Target, a nuclease from Pedobacter: MNNNILAAMTKLLLGTLYFTETESTFTVTDWGKIPPTELLSKIAARHHSDASHLKQINPADFFDRLVSKVDAADAPMVENAQKIQKFYTYLTENLSSIQVIRVEGNSKIPVLITGYLADGTCVLIETFAVET

Starting design, a 94-residue minibinder: SEEERLEKKFRQVKNRLDSHKREYKRRKKAFKDFMREYLKKLAKAKGKNRKKVAKKIKDQIRLFKSLERRFLSFAKDKTKKLKRLRREIRRVRS

Predicted complex (target, then binder):
């Protein structure tokens, strides 16, 4: 059951890019049973950082910005945005407590999307931004 | 010092711009090589295969135009930023 959901997410993200100053891919990880109260500290530790560098972003706003600024005449960018929208719809249908977190501090910025399956398993979807 | 901070920022932006220029050149070469190969395939292709080859060419042209547009926009923005930083450095030095 959970393997099907992670496999579906991986398939939806195949060939899908996060466009900032660079083009980065998304990875999907079964992060195990992480109590929600420990999530932010685990994220900070993963990136050798601390809670003061973590910025939470409203998930709907994050995904809306990825699709809303695309030039309608740029077909490859429109196609990528459609994949992003389909992926976000799948997230909202299958995960609870969805959060988007940026690890600030450097020009390379980890971006983590987390959510929980019904059995309490934390799913981690990870990419990065480059902003100079 | 303020001068040292500005010079460091200038170097960072310059390095990013140079890195993107090198990557764009690599992708442009790959696109030219793809076009050379696939135009030959198109000239020999018939029937359904001709349509498949033409679609691959069209898709690659769209991808390269998208890449080129994004690179030119990025390069324009970073070039403007480098000019501004150079003026600030001159002003601090005077």
């Amino acid at each position: 059951m959970n393997n099907n959901i992670l496999a579906a997410m991986t398939k939806l993200l195949l060939g899908t890019l996060y466009f900032t100053e660079t083009e980065s891919t998304f990875t999907v990880t079964d992060w195990g049973k992480i109590p929600p109260t420990e999530l932010l500290s685990k994220i900070a530790a993963r990136h050798h950082s601390d809670a003061s560098h973590l910025k939470q972003i409203n998930p709907a706003d994050f995904f809306d910005r990825l699709v809303s600024k695309v030039d309608a005449a740029d077909a490859p960018m429109v196609e990528n945005a459609q994949k992003i929208q389909k992926f976000y719809t799948y997230l909202t249908e299958n995960l609870s407590s969805i959060q988007v977190i940026r690890v600030e501090g450097n020009s390379k910025i980890p971006v983590l999307i987390t959510g929980y399956l019904a059995d309490g398993t934390c799913v981690l979807i990870e990419t990065f931004a480059v902003e100079t | 010092s303020e001068e040292e901070r500005l010079e460091k920022k200038f170097r960072q932006v310059k390095n990013r711009l140079d890195s993107h220029k090198r990557e764009y050149k690599r992708r442009k070469k790959a696109f030219k090589d793809f076009m050379r190969e696939y135009l030959k395939k198109l000239a020999k292709a018939k029937g359904k295969n001709r349509k498949k080859v033409a679609k691959k060419i069209k898709d690659q042209i769209r991808l390269f135009k998208s890449l080129e547009r994004r690179f030119l926009s990025f390069a324009k923005d970073k070039t403007k930023k480098l000019k501004r930083l150079r003026r600030e450095i001159r002003r601090v030095r005077s």

The site is mostly loops. Target residues L17 to E23 mix hydrophobic and acidic side chains, D74 lies beside the helical P76 and M77, and the rest comes from G105 to K108 and the chain's end, V130 to T132. The binder meets this surface with two helices.

Each effect rests on a model's assessment of the interface, so structures and outcomes alike are computed rather than measured. Every trial mutates the best binder so far, called the parent, and is compared with it.

Q: On binder helix 2, K78 forms a salt bridge with target E21 and hydrogen bonds with T132, including its backbone. What does K78H do?

A: Computed binding goes down sharply, and the binder can no longer be placed reliably. Histidine is shorter than lysine and mostly uncharged, so it probably supplies neither the reach nor the charge that suits this acidic spot.

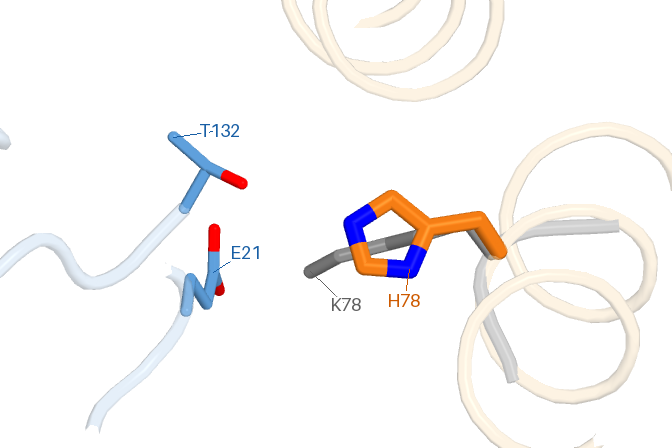
K78H overlaid on the parent's pose near target E21 and T132, with the old side chain gray, the new one orange and target residues blue. Only one of the repeated predictions is pictured each time, with dashes for its possible hydrogen bonds; some don't hold up in repeat predictions, and the text doesn't count them.

Q: Binder R70, also on helix 2, rests against target F19 and M77 and forms a salt bridge with target E23. How does R70K fare?

A: It is a far poorer predicted binder, with no dependable pose. Lysine keeps the positive charge, which suggests that arginine's extra length and flat guanidinium group matter too.

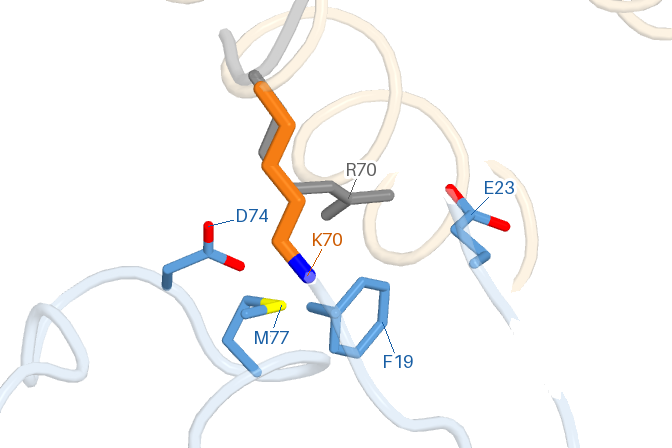
R70K overlaid on the parent's pose, with target F19, E23, D74 and M77.

Q: From helix 1, binder R27 also makes a salt bridge with target E23. What happens with R27M?

A: The mutation is predicted to weaken binding greatly, leaving the binder's position uncertain. Methionine is long but neutral, so the missing charge pair is the likely cause.

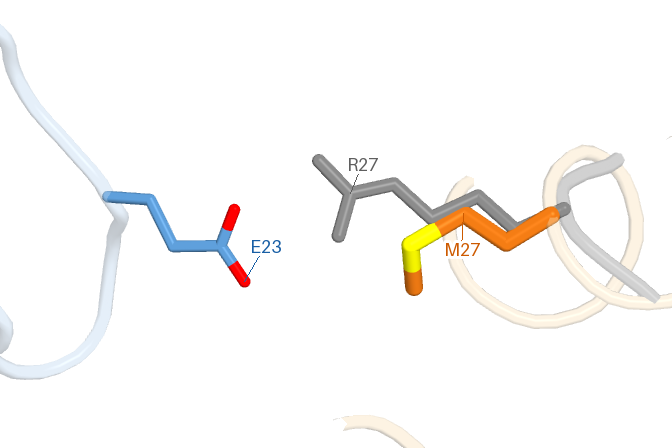
R27M overlaid on the parent's pose, with target E23.

Q: What if K78L puts leucine where the binder's lysine meets target E21 and T132?

A: This is predicted to be strongly deleterious, and no trustworthy arrangement emerges. A leucine side chain can form neither a salt bridge nor a hydrogen bond, which presumably leaves those polar groups without a partner.

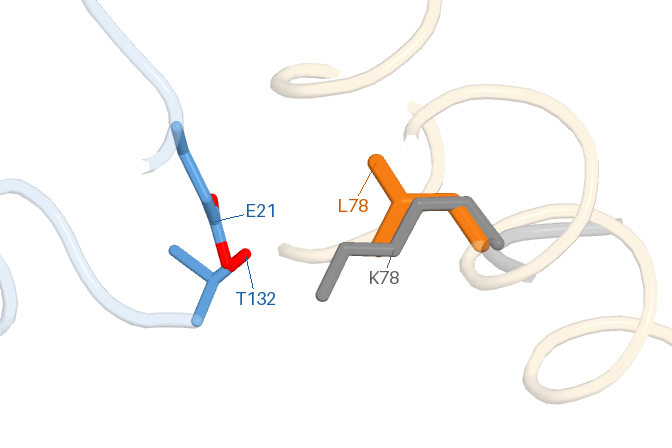
K78L overlaid on the parent's pose, with target E21 and T132.

Q: Binder Q12, on helix 1, has no consistent contact with the target. What comes of Q12E?

A: Computed binding goes up, and this variant becomes the parent. E12 hydrogen bonds to target S107 and sits against T132. Glutamate is about the size of glutamine, but its carboxylate is a stronger hydrogen bond acceptor, which may suit the serine.

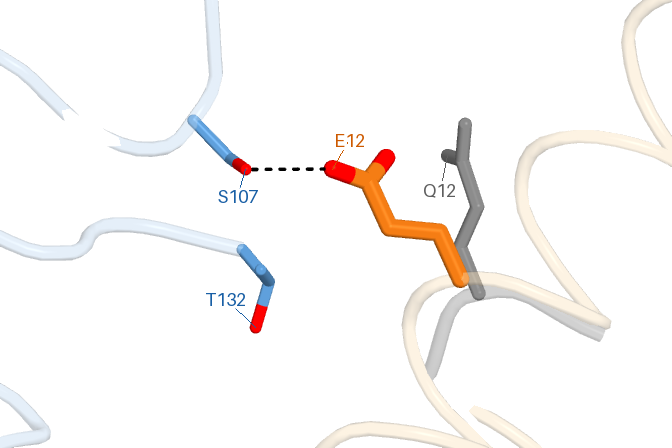
Q12E with target S107 and T132.

Q: K78M offers a flexible, unbranched replacement for the binder lysine that bonds to target E21 and T132. How does it compare?

A: It is predicted to destabilize the complex severely. M78 only grazes those two residues. Since methionine roughly mimics lysine's shape, the common problem with histidine, leucine and methionine appears to be loss of the charged amino group.

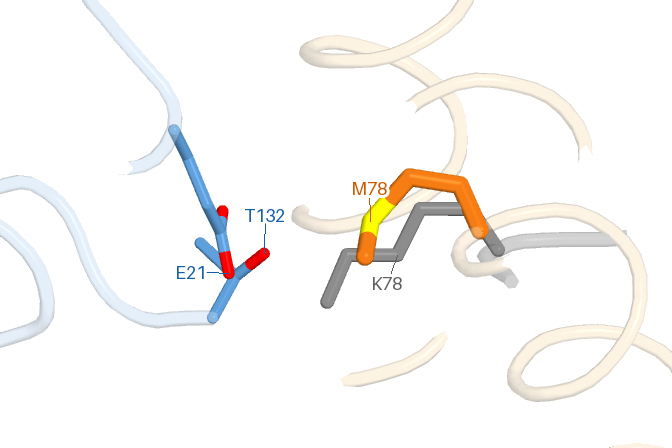
K78M with target E21 and T132.

Q: Binder R70 spans target F19, M77 and E23. What is the effect of a compact hydrophobic residue, as in R70V?

A: Computed binding falls steeply, with no clear placement on the target. Valine is probably too short to cover the hydrophobic pair, and it has no charge to offer the glutamate.

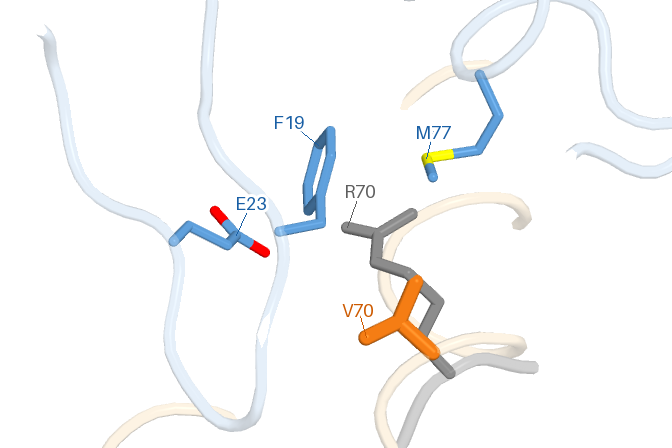
R70V overlaid on the parent's pose, with target F19, E23 and M77.

Q: On helix 2, binder F74 leans against target E21. What does F74L do?

A: The variant is a better predicted binder, so the parent now carries Q12E+F74L. L74 touches the same glutamate, and the contacts do not explain the gain. The smaller side chain may simply fit more comfortably.

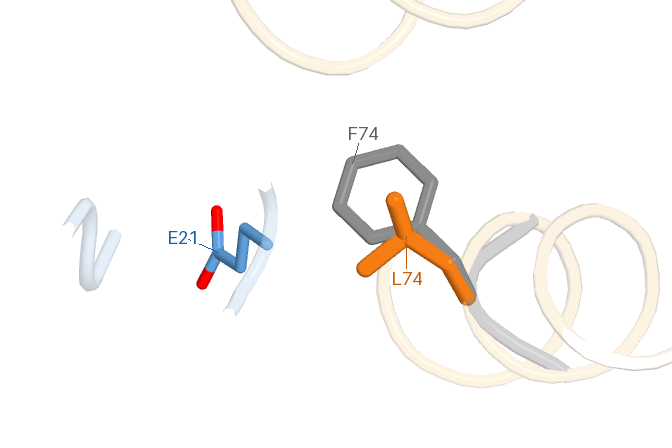
F74L with target E21.

Q: R70E reverses the charge of the binder residue beside target F19, M77 and E23. How does the complex respond?

A: The swap is predicted to destabilize it greatly, and the pose becomes unreliable. A salt bridge gives way to likely repulsion from target E23, although the lysine and valine results suggest that losing arginine is costly in itself.

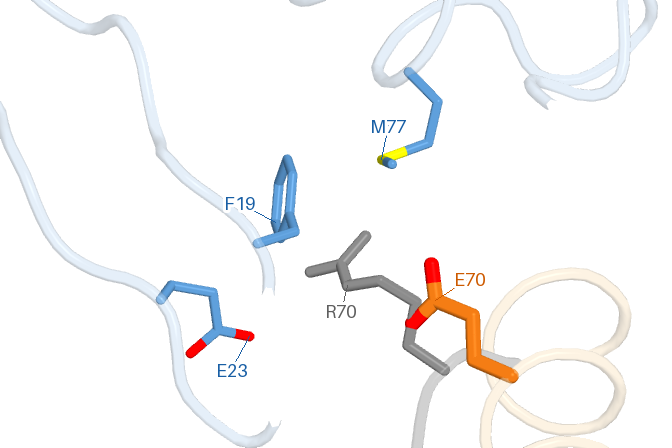
R70E with target F19, E23 and M77.

Q: In the current parent, R16 on helix 1 lies against target V130 and T132. What follows from R16L?

A: It is predicted to strengthen binding and is carried forward. L16 contacts target E21 and T132, while binder E12 loses its contact with T132. The arginine paired with target E21 in the starting design but was only packing in this parent, a job that leucine may do with less flexibility and no charge to bury.

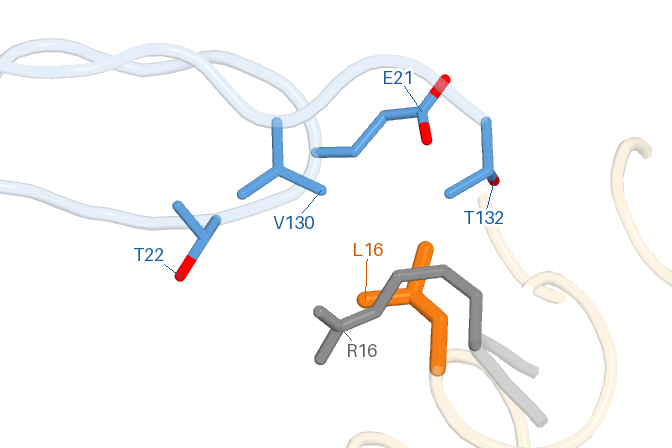
R16L with target E21, T22, V130 and T132.

Q: Binder S66, on helix 2, hydrogen bonds to target D74 and nestles against P76. How does S66N fare?

A: It gives a much poorer predicted binder that lacks a convincing pose. Asparagine can also hydrogen bond, so its greater bulk or different geometry is the likelier trouble.

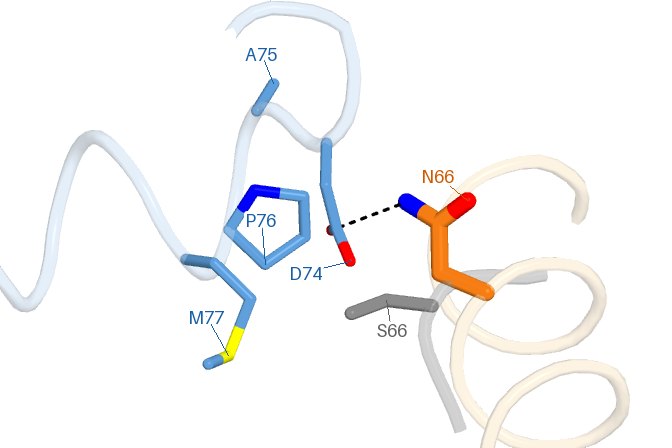
S66N with target D74, A75, P76 and M77.

Q: S66K replaces that same serine, next to target D74 and P76, with a positive side chain. What is the result?

A: Computed binding drops a long way, and the binder's placement is again uncertain. Lysine could in principle pair with aspartate, but both replacements point to a space that only fits something small.

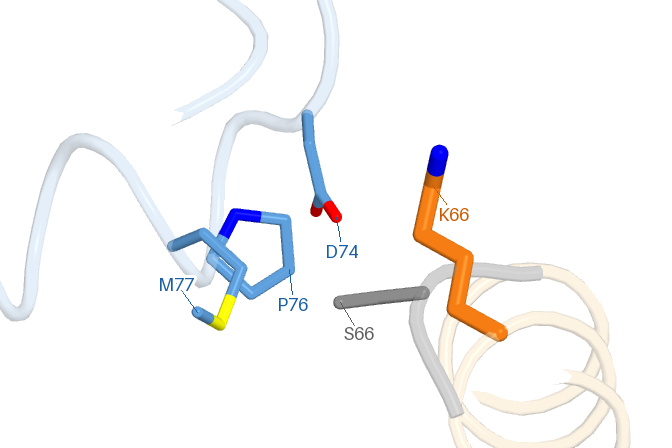
S66K with target D74, P76 and M77.

Q: On helix 1, binder H20 hydrogen bonds to the backbone of target E21. What does H20Q change?

A: It is predicted to weaken binding, so histidine stays. Q20 keeps the hydrogen bond, but binder L16 and K78 no longer rest against E21, and K78 loses its bond to the target T132 backbone. The ring may help seat the surrounding interface.

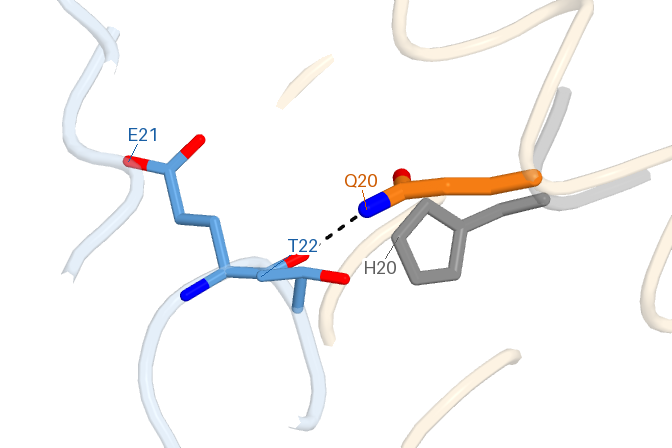
H20Q with target E21 and T22.

Q: Binder S19, on helix 1, has no regular partner on the target. What happens with S19E?

A: The mutation is predicted to be beneficial and joins the parent. Binder E19 forms a salt bridge with target K108. Farther along the helix, binder K8 gains a hydrogen bond to target N106, and binder K9 bonds to target S107 and touches T132. In exchange, binder L16 leaves target E21 and T132, and binder H20 gives up its bond to the E21 backbone. The new charge pair plausibly draws helix 1 toward the N106 loop.

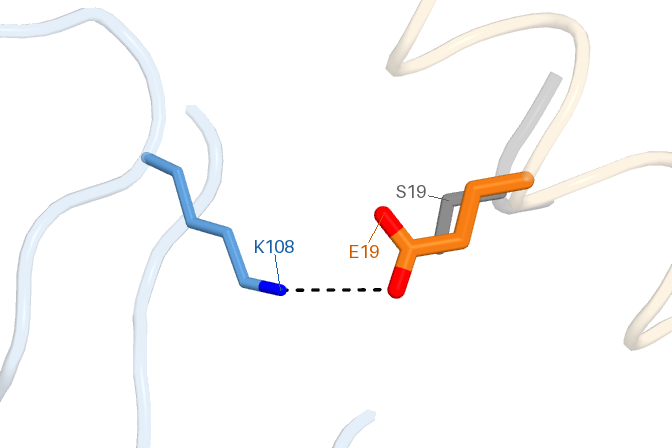
S19E with target K108, the old binder overlaid on the new pose.

Q: Binder R70 now touches target F19, hydrogen bonds to the T20 backbone and keeps its salt bridge with target E23. What does R70Q do?

A: It is predicted to be highly deleterious, with no well-defined pose. Glutamine is polar, but shorter and neutral. Like lysine, valine and glutamate, it seems unable to match arginine's combination of reach, flat surface and positive charge.

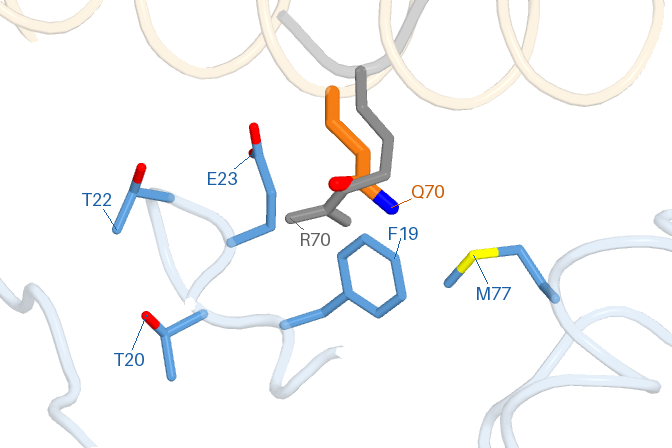
R70Q with target F19, T20, T22, E23 and M77.

Q: Early in helix 1, binder K8 hydrogen bonds to target N106. How does K8R compare?

A: It is predicted to be about neutral, and the parent is kept. R8 finds no lasting partner, and binder K9 loses touch with target T132, which suggests that these contacts contribute little.

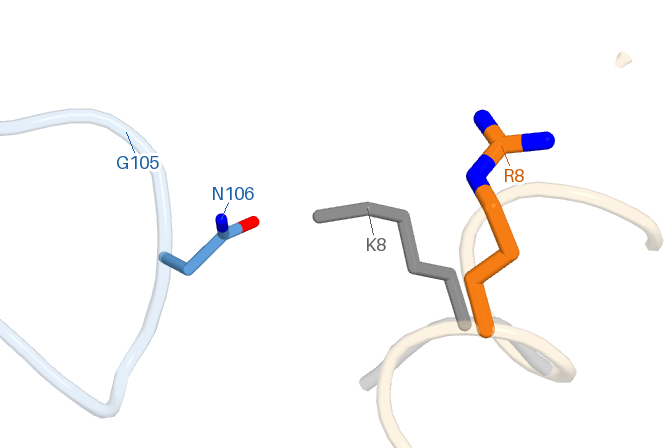
K8R with target G105 and N106.

The best design in the series is Q12E+R16L+S19E+F74L, a far better predicted binder than the start, with a confidently modelled interface.

Its sequence: SEEERLEKKFREVKNLLDEHKREYKRRKKAFKDFMREYLKKLAKAKGKNRKKVAKKIKDQIRLFKSLERRFLSLAKDKTKKLKRLRREIRRVRS

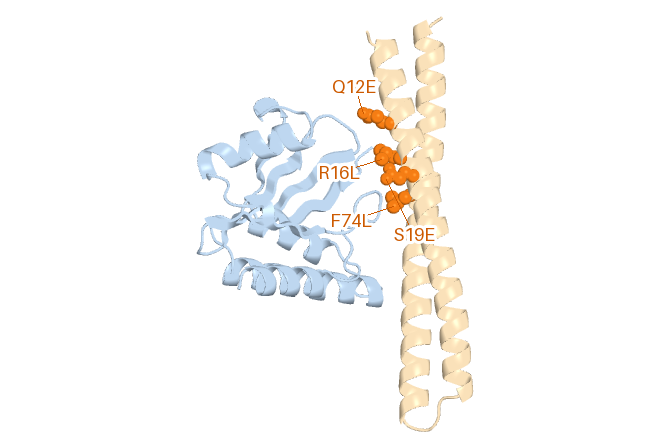
The whole final complex, with the target pale blue, the binder pale orange and side chains that differ from the start as orange spheres.

For this target, the predictions favor positive side chains facing the acidic loop: binder R27 and R70 at target E23, and binder K78 at target E21, whose backbone it bonds to in the final model. Binder position 66 appears to need a small hydrogen-bonding residue such as serine beside target D74 and P76. Histidine is preferred to glutamine at position 20, where it ends up against target T22 and E23.

Toward target S107 and K108 the favored charge flips, with glutamate at binder positions 12 and 19. Leucine suits the packing positions 16 and 74. Binder L63 covers target P76, and binder L67 covers target L17 and F19, though neither was varied.

The predictions argue against removing the charge at binder positions 27 or 78, enlarging position 66, or replacing R70, even with lysine.